# Substitutions in an antibody Fv modelled against a flavin reductase like protein

## The starting interface

The starting design was an antibody Fv that lay across a largely helical surface of a flavin reductase like domain-containing protein from Rhodocyclales. Nothing described here was measured; all structures and effects on binding were predicted.

Target, possibly a single domain: MLSQTDFIGCSSLYECEVEAIAEHEHVPMSVAVVIGENLLTTQDGVLCLHKMVIEDIEHAIESHDHDKALRFAETYKFVSERHPLKPGSQSRH

Starting design: VH: QVQLVQSGAEVKKPGSSVKVSCKASGDLLSVPGISWVRQAPGQGLEWMGGILPILDIINYAPKFQDTVTITADKSTNTVYMEMRSLRSEDTAVYYCASHRLRRRGSGRSDPWGQGTLVTVSS VL: QSALTQPASVSGSPGQSITISCTGTSSDFDDRSTISWYQQHPGKAPKLMIFDDSKRPSGVSNRFSGSKSGNTASLTISGLQVEDEADYYCSSLNIFEFIQVFGGGTKLTVL

The two are predicted to dock like this:
């Protein structure tokens, strides 16, 4: 069982994903839901979600918060399964 | 800061195997990624493969996929690289190197191990 | 497989600035990959000079700067010093698959 409340119905976000966004952006969960729903509308947004969770893992590691790092690592495995990355695009610079 | 200490130099015969260790001075989970990189005498750096222990991700360069195995022992904070079917052209210094994937607001260095010389000769 | 392309050597005089280029494929420089630069003195392990395209680790002089445009990355060293004489390698790392590739290396000579 996932340790987070499922967003039943039309939502494609789980609570663990919203927590990762909220942590990354330093915003309340209600704001993080809106950010997450917007991110999932594009491939660039999905890539951004992946980056946010990875950065949360790295920040937790740097802060010596082992439990948080493992929790976000599990969140990333979940994100990768639910919102897989498509093959990368070329740099736009 | 985490340091990486590698096992000592080895002399091997062609056709044998070698297993090089890379021990982290702190918790292995405090190092997001570990690469194995070799350097033959007078040559450049060649990526062999790498591991992300916290995510259980392991990947290899295509050249090494059939001969190299990378493993981690989280209880001893050690990553291993085993290379099979050694040939004389596998004589090189083998490095483990730590990686940060992306960093928010910190510029700490990513240390390398001291290197392990593996000599393959008859 | 394919190494990133770097010039075999570059040279400069003390006090000058030099730039080392690093060119690869679109997949080496896409939005999933980051570019790093390493300095290696003879007989020593490589040292990270630039990560995440343009960021410096602590302890690395601000004389070293990195940039990326298209499929080319650049390491610029300003105010050259004799101790800067070394081999320099670029690398590309796919941060999601953890797959890396190195450039062929550039020997910097300070004359």

Numbering is sequential along each chain. Binder residues are marked VH or VL, and unmarked residues belong to the target.

In CDR-H2, VH I54 and VH L55 covered a hydrophobic patch around A73, while CDR-H1 met H66. Arginines of CDR-H3 paired with the acidic E55, D56 and E62, and VL covered L47 and L85. Each mutant was made from, and compared with, the best design so far, termed the working design.

## CDR-H1 and its neighbours around H66

The first mutant combined VH L29->G with VL D30->E. The leucine had rested against H66, and the aspartate had grazed Q90. The predicted grip on the target neither tightened nor loosened appreciably, and the starting design was retained. The pose shifted, and a backbone hydrogen bond from VH G29 to H66 perhaps offset the missing side chain.

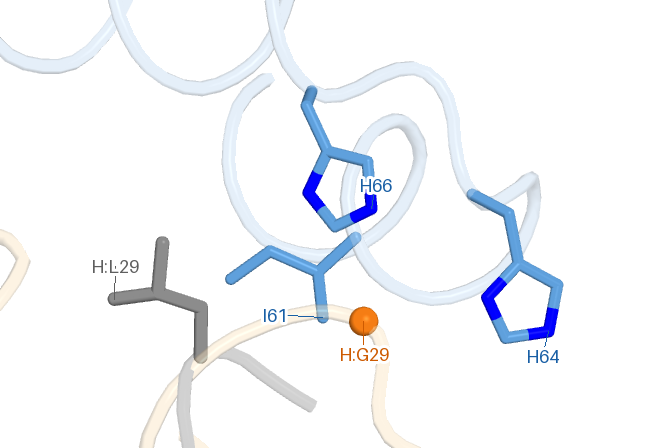
VH L29->G near target I61, H64 and H66, with the old binder laid onto the new pose (old side chain gray, new orange, target residues blue). These views use one predicted model apiece and draw its polar contacts as dashes; only those that persist from model to model count as bonds in the text.

VH I54->F was paired with VL F29->L. The isoleucine had touched I57, I61, A69, L70 and A73, whereas VL F29 had no stable contact. In comparison to the working design, the mutant showed a predicted loss of affinity and was discarded. The new ring missed I57 and A73, and VH R104 lost its packing against H24 and E55; together these losses may have mattered.

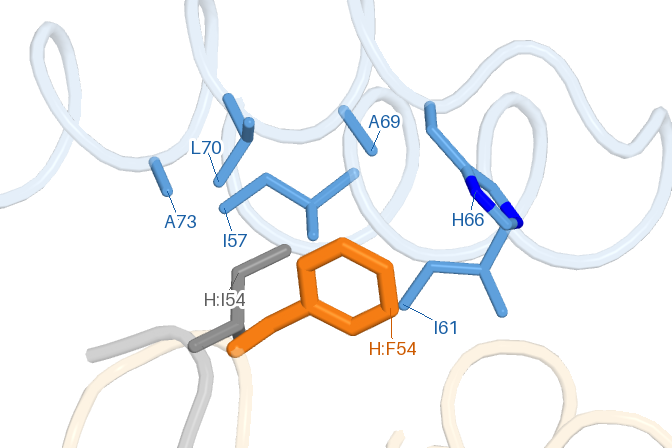
VH I54->F with target I57, I61, H66, A69, L70 and A73.

VH L29->I and VH R103->S replaced the leucine against H66 and an arginine salt-bridged to E62. This binder was predicted to stick better, and it became the working design. VH I29 reached L70, and VH S103 hydrogen-bonded to E62. Either the added hydrophobic contact or the shorter, less flexible polar partner could have helped.

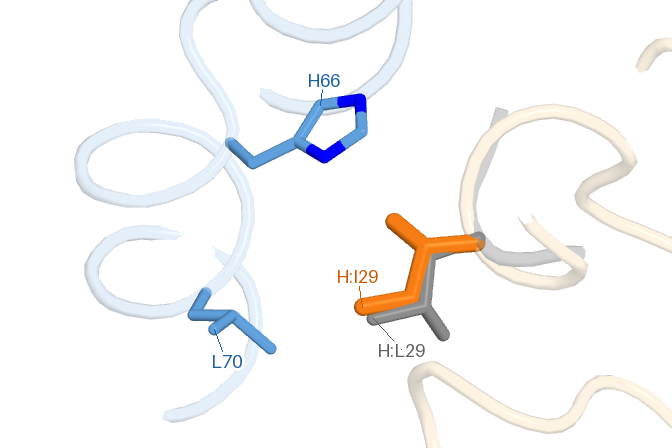
VH L29->I beside target H66 and L70.

VH S30->D and VH R108->Q altered a serine that brushed I61 and H66 and an arginine without a lasting partner. Versus the working design, the mutant bound better in the model, and both substitutions were kept. VH D30 hydrogen-bonded to H66, a plausible source of the gain because a carboxylate readily accepts a bond from histidine.

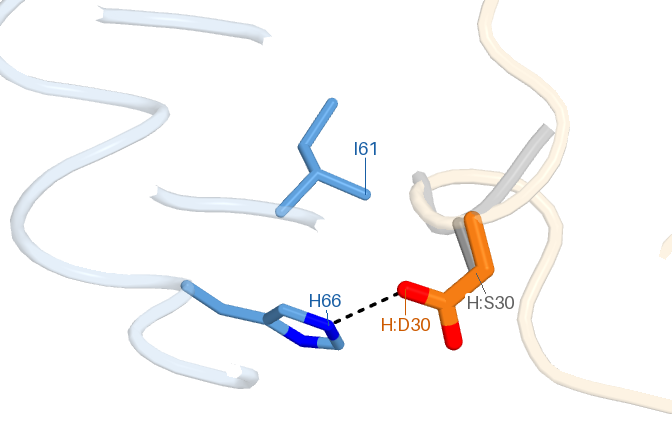
VH S30->D beside target I61 and H66.

## The CDR-H1 and CDR-L1 flanks

VH D30->R removed that aspartate, while VL R32->L replaced a residue that touched L47 and bonded to the K86 backbone. The predicted change in binding was a decrease, and neither was kept. VH R30 only skimmed H66 and L70, and VL L32 lay against L47 and L85. The loss of both hydrogen bonds was a likely cause.

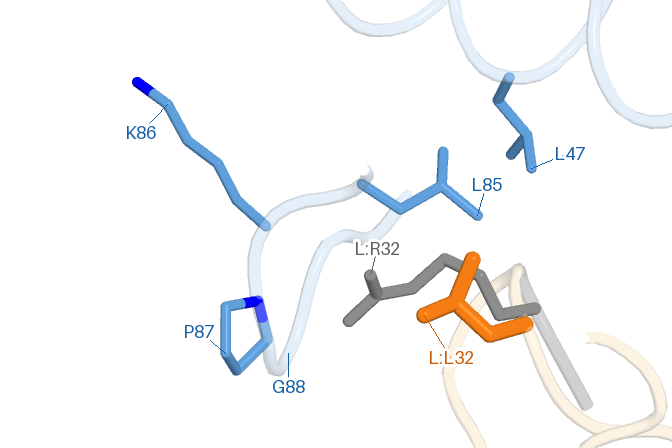
VL R32->L with target L47 and the loop from L85 to G88.

VH I29->L, at the contact with H66 and L70, came with VL D30->S, at a position then without a steady partner. The modelled grip was about the same, so the working design stood. Leucine preserved both contacts, as might be expected of an isomer, and the serine merely grazed Q90.

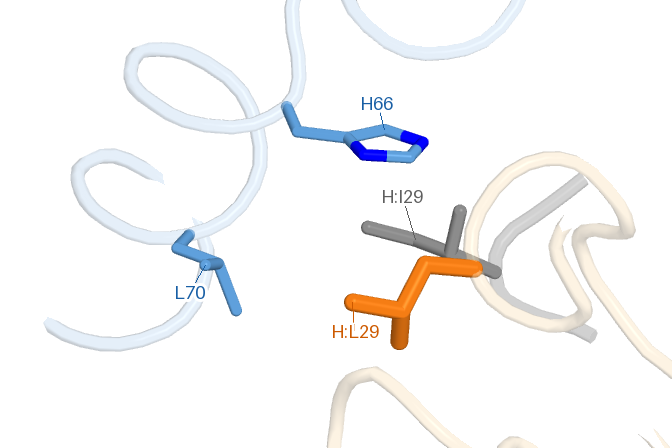
VH I29->L beside target H66 and L70.

VH L101->I changed a residue that touched I57 and E58 and bonded to E58 through its backbone. Its companion, VL D31->W, changed one lying against L47 near the like-charged D44. The computed loss of affinity was large, and the mutant was dropped. VH I101 touched target I54 instead and lacked the E58 bond, while the tryptophan stayed on L47. Disturbed CDR-H3 seating or the bulky indole may have outweighed any relief of charge repulsion.

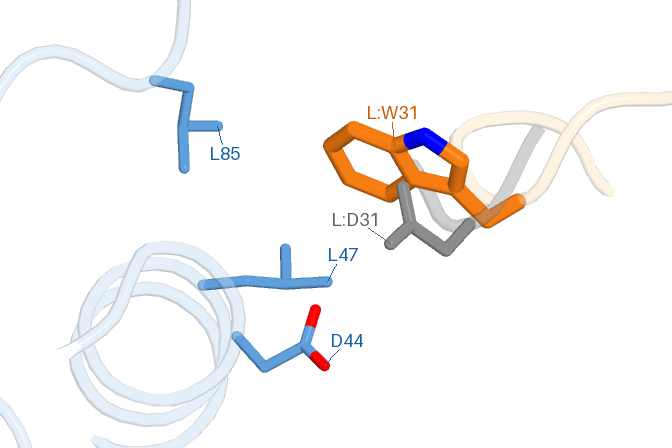
VL D31->W with target D44, L47 and L85.

## CDR-H2 and the hydrophobic patch

VH I29->L, at H66 and L70, was next combined with VH I54->W, where isoleucine covered A69, L70 and A73. The binder was predicted to stick worse than the working design and was set aside. Tryptophan left A73 and reached I61 and H66, which VH L29 now scarcely touched. Since that leucine had been tolerated earlier, the tryptophan was the likelier cause.

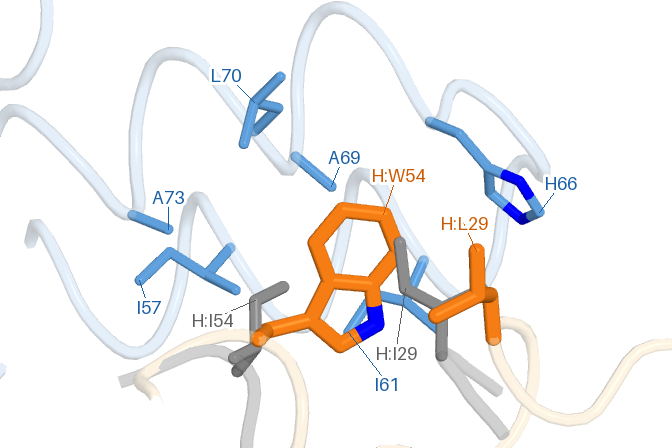
VH I54->W and VH I29->L with target I57, I61, H66, A69, L70 and A73.

VH I54->R replaced the same isoleucine, alongside VH R104->K at a residue then in faint contact with H24 and E55. This mutant bound far worse in the model and was rejected. The arginine lay against I61 and A73, and the lysine only brushed E62. Placing a charge on a nonpolar patch was probably costly.

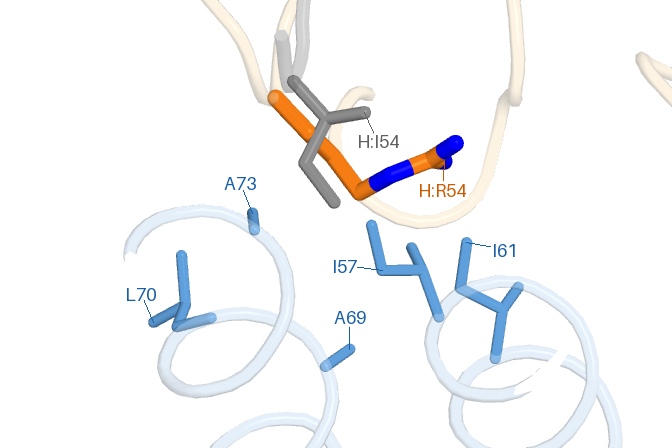
VH I54->R with target I57, I61, A69, L70 and A73.

VH L55->I and VH L101->T exchanged the leucine on A73 and Y76 and the leucine on I57 and E58. The predicted effect was a large decrease in binding, and both leucines stayed. VH I55 kept its partners, whereas VH T101 hydrogen-bonded to E58 but left I57. As with isoleucine there, a β-branched side chain may have fitted VH 101 poorly.

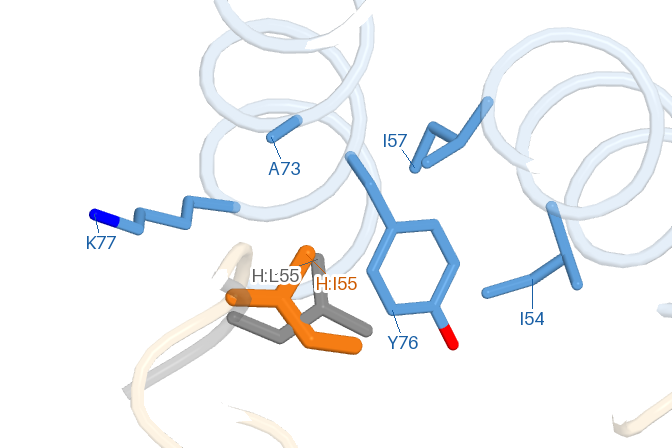
VH L55->I with target I54, I57, A73, Y76 and K77.

VH L55->F, again at A73 and Y76, accompanied VH R100->I, whose arginine by then formed salt bridges with E58 and E62. The predicted grip loosened greatly, and the pair was discarded. Phenylalanine added a contact with I57, but the isoleucine hardly reached E58. The lost salt bridges offered the simplest explanation, although the ring could have contributed.

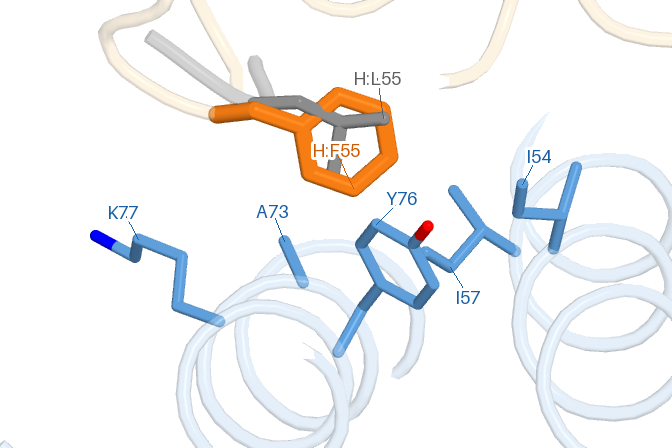
VH L55->F with target I54, I57, A73, Y76 and K77.

## The rim and adjoining positions

VH D27->N and VH I29->F changed neighbours of H66, the latter also touching L70. The mutant showed a computed loss of affinity and was not kept. Asparagine remained against H66, while phenylalanine held only L70. The ring may have fitted less well, or the lost charge may have mattered.

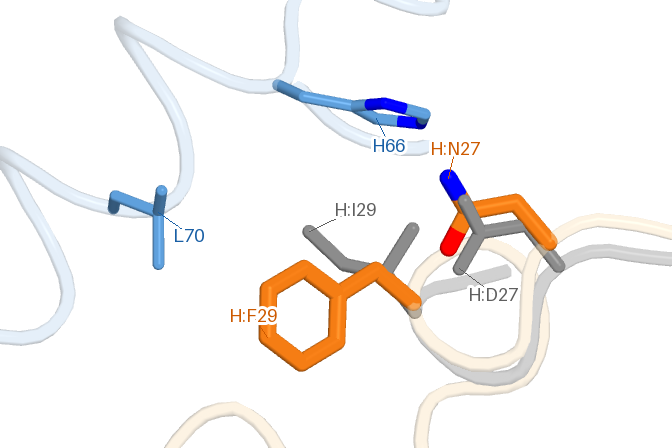
VH I29->F and VH D27->N beside target H66 and L70.

VH I54->G was made at the contact with A69, L70 and A73, and VL R32->Q at that with L47 and K86. The binder was expected to stick far worse and was dropped. Glutamine preserved the K86 backbone bond and touched L85, but glycine barely reached A73, suggesting that uncovering the hydrophobic patch was the main penalty.

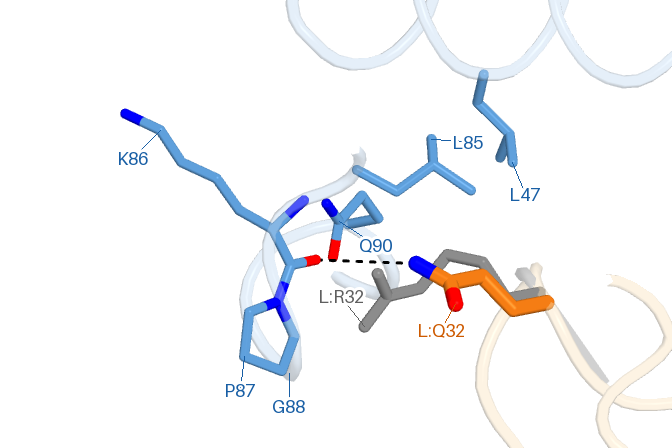
VL R32->Q with target L47, L85, K86, P87, G88 and Q90.

VH I58->L in CDR-H2 and VH D110->A in CDR-H3 involved residues with no persistent target contact. The mutant was predicted to bind better and became the working design. Neither new residue engaged the target, although VH R104 gained a hydrogen bond to the H24 backbone. An indirect effect on loop shape was possible, but the contacts did not settle the cause.

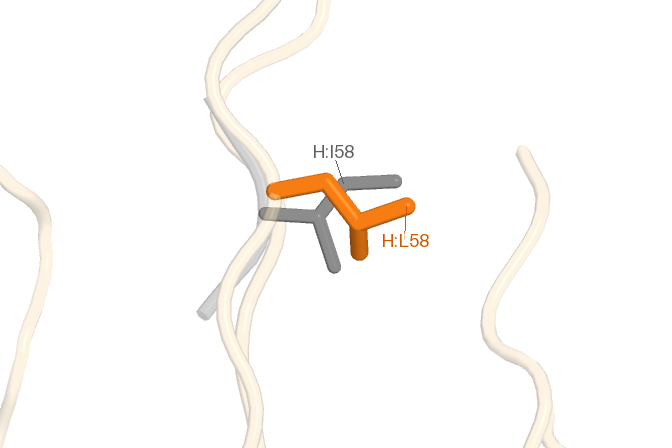
VH I58->L, with no target residue close enough to be drawn.

VH D27->S and VH R104->S replaced the aspartate against H66 and the arginine engaging H24 and E55. The computed change was a decrease in binding, and neither was adopted. VH S27 barely met H66 and VH S104 had no stable partner, so the serines were probably too short.

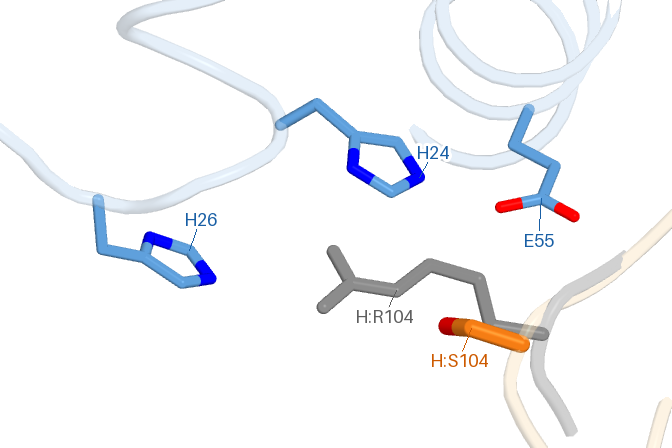
VH R104->S with target H24, H26 and E55.

VH D30->I replaced the hydrogen-bond partner of H66, and VL R32->Y the arginine at L47, L85 and K86. The modelled grip loosened, leaving the working design unchanged. Tyrosine reproduced the arginine's contacts, whereas isoleucine touched H66 without bonding to it, which again pointed to the value of that bond.

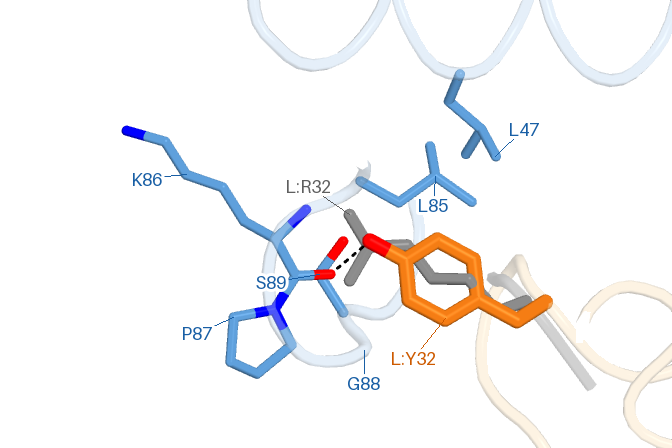
VL R32->Y with target L47 and the loop from L85 to S89.

VH I54->Y, over A69, L70 and A73, was combined with VL F96->L, whose ring had touched target L47, H50, K51, I54 and L85. Predicted affinity showed essentially no change, and the working design was retained. Tyrosine held only L70, and leucine only L47. New contacts elsewhere, including VH I29 with I61 and VH L55 with I57, may have compensated, but the tolerance was not clearly explained.

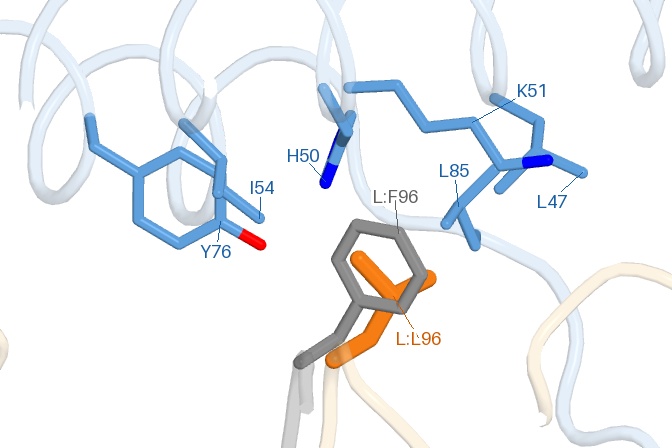
VL F96->L with target L47, H50, K51, I54, Y76 and L85.

## The interface as a whole

The best design carried VH L29->I, VH S30->D, VH I58->L, VH R103->S, VH R108->Q and VH D110->A, with VL unchanged. It was predicted to bind far better than the starting design, through a confidently modelled interface.

Final design: VH: QVQLVQSGAEVKKPGSSVKVSCKASGDLIDVPGISWVRQAPGQGLEWMGGILPILDILNYAPKFQDTVTITADKSTNTVYMEMRSLRSEDTAVYYCASHRLRSRGSGQSAPWGQGTLVTVSS VL: QSALTQPASVSGSPGQSITISCTGTSSDFDDRSTISWYQQHPGKAPKLMIFDDSKRPSGVSNRFSGSKSGNTASLTISGLQVEDEADYYCSSLNIFEFIQVFGGGTKLTVL

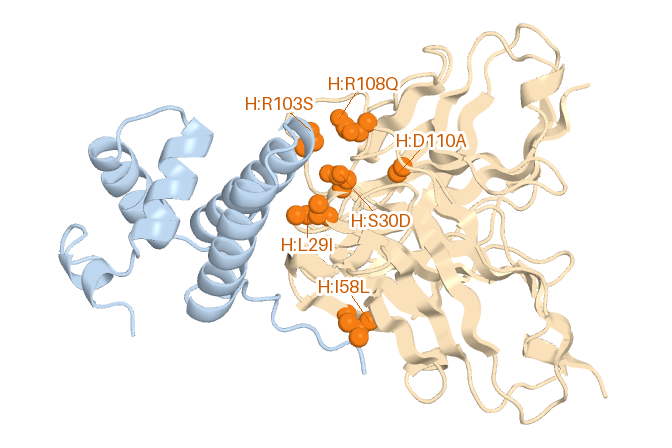
The final complex, with the target pale blue, the binder pale orange and side chains that differ from the start as orange spheres.

Because substitutions came in pairs, the preferences of single positions remained inferences. The predictions favored aliphatic side chains against the target's helices: isoleucine at VH 54, leucine at VH 55 and VH 101, and either at VH 29. They also favored polar partners around this core, with VH D30 bonded to H66, arginines at VH 100 and VH 104 facing the acidic stretch, and VH S103 and VH Q108 bonded to E62. The salt bridges from VH D56 to K77 and from VH R102 to E55 were present, but those residues were never varied. VL R32 and VL F96 covered L47 and L85, although leucine was tolerated at VL 96 in one pairing.

The predictions disfavored mutants with glycine or arginine at VH 54, β-branching at VH 101, or loss of VH D30, VH R100 or VH R104. Larger rings were no shortcut, since no mutant that introduced an aromatic residue improved predicted binding.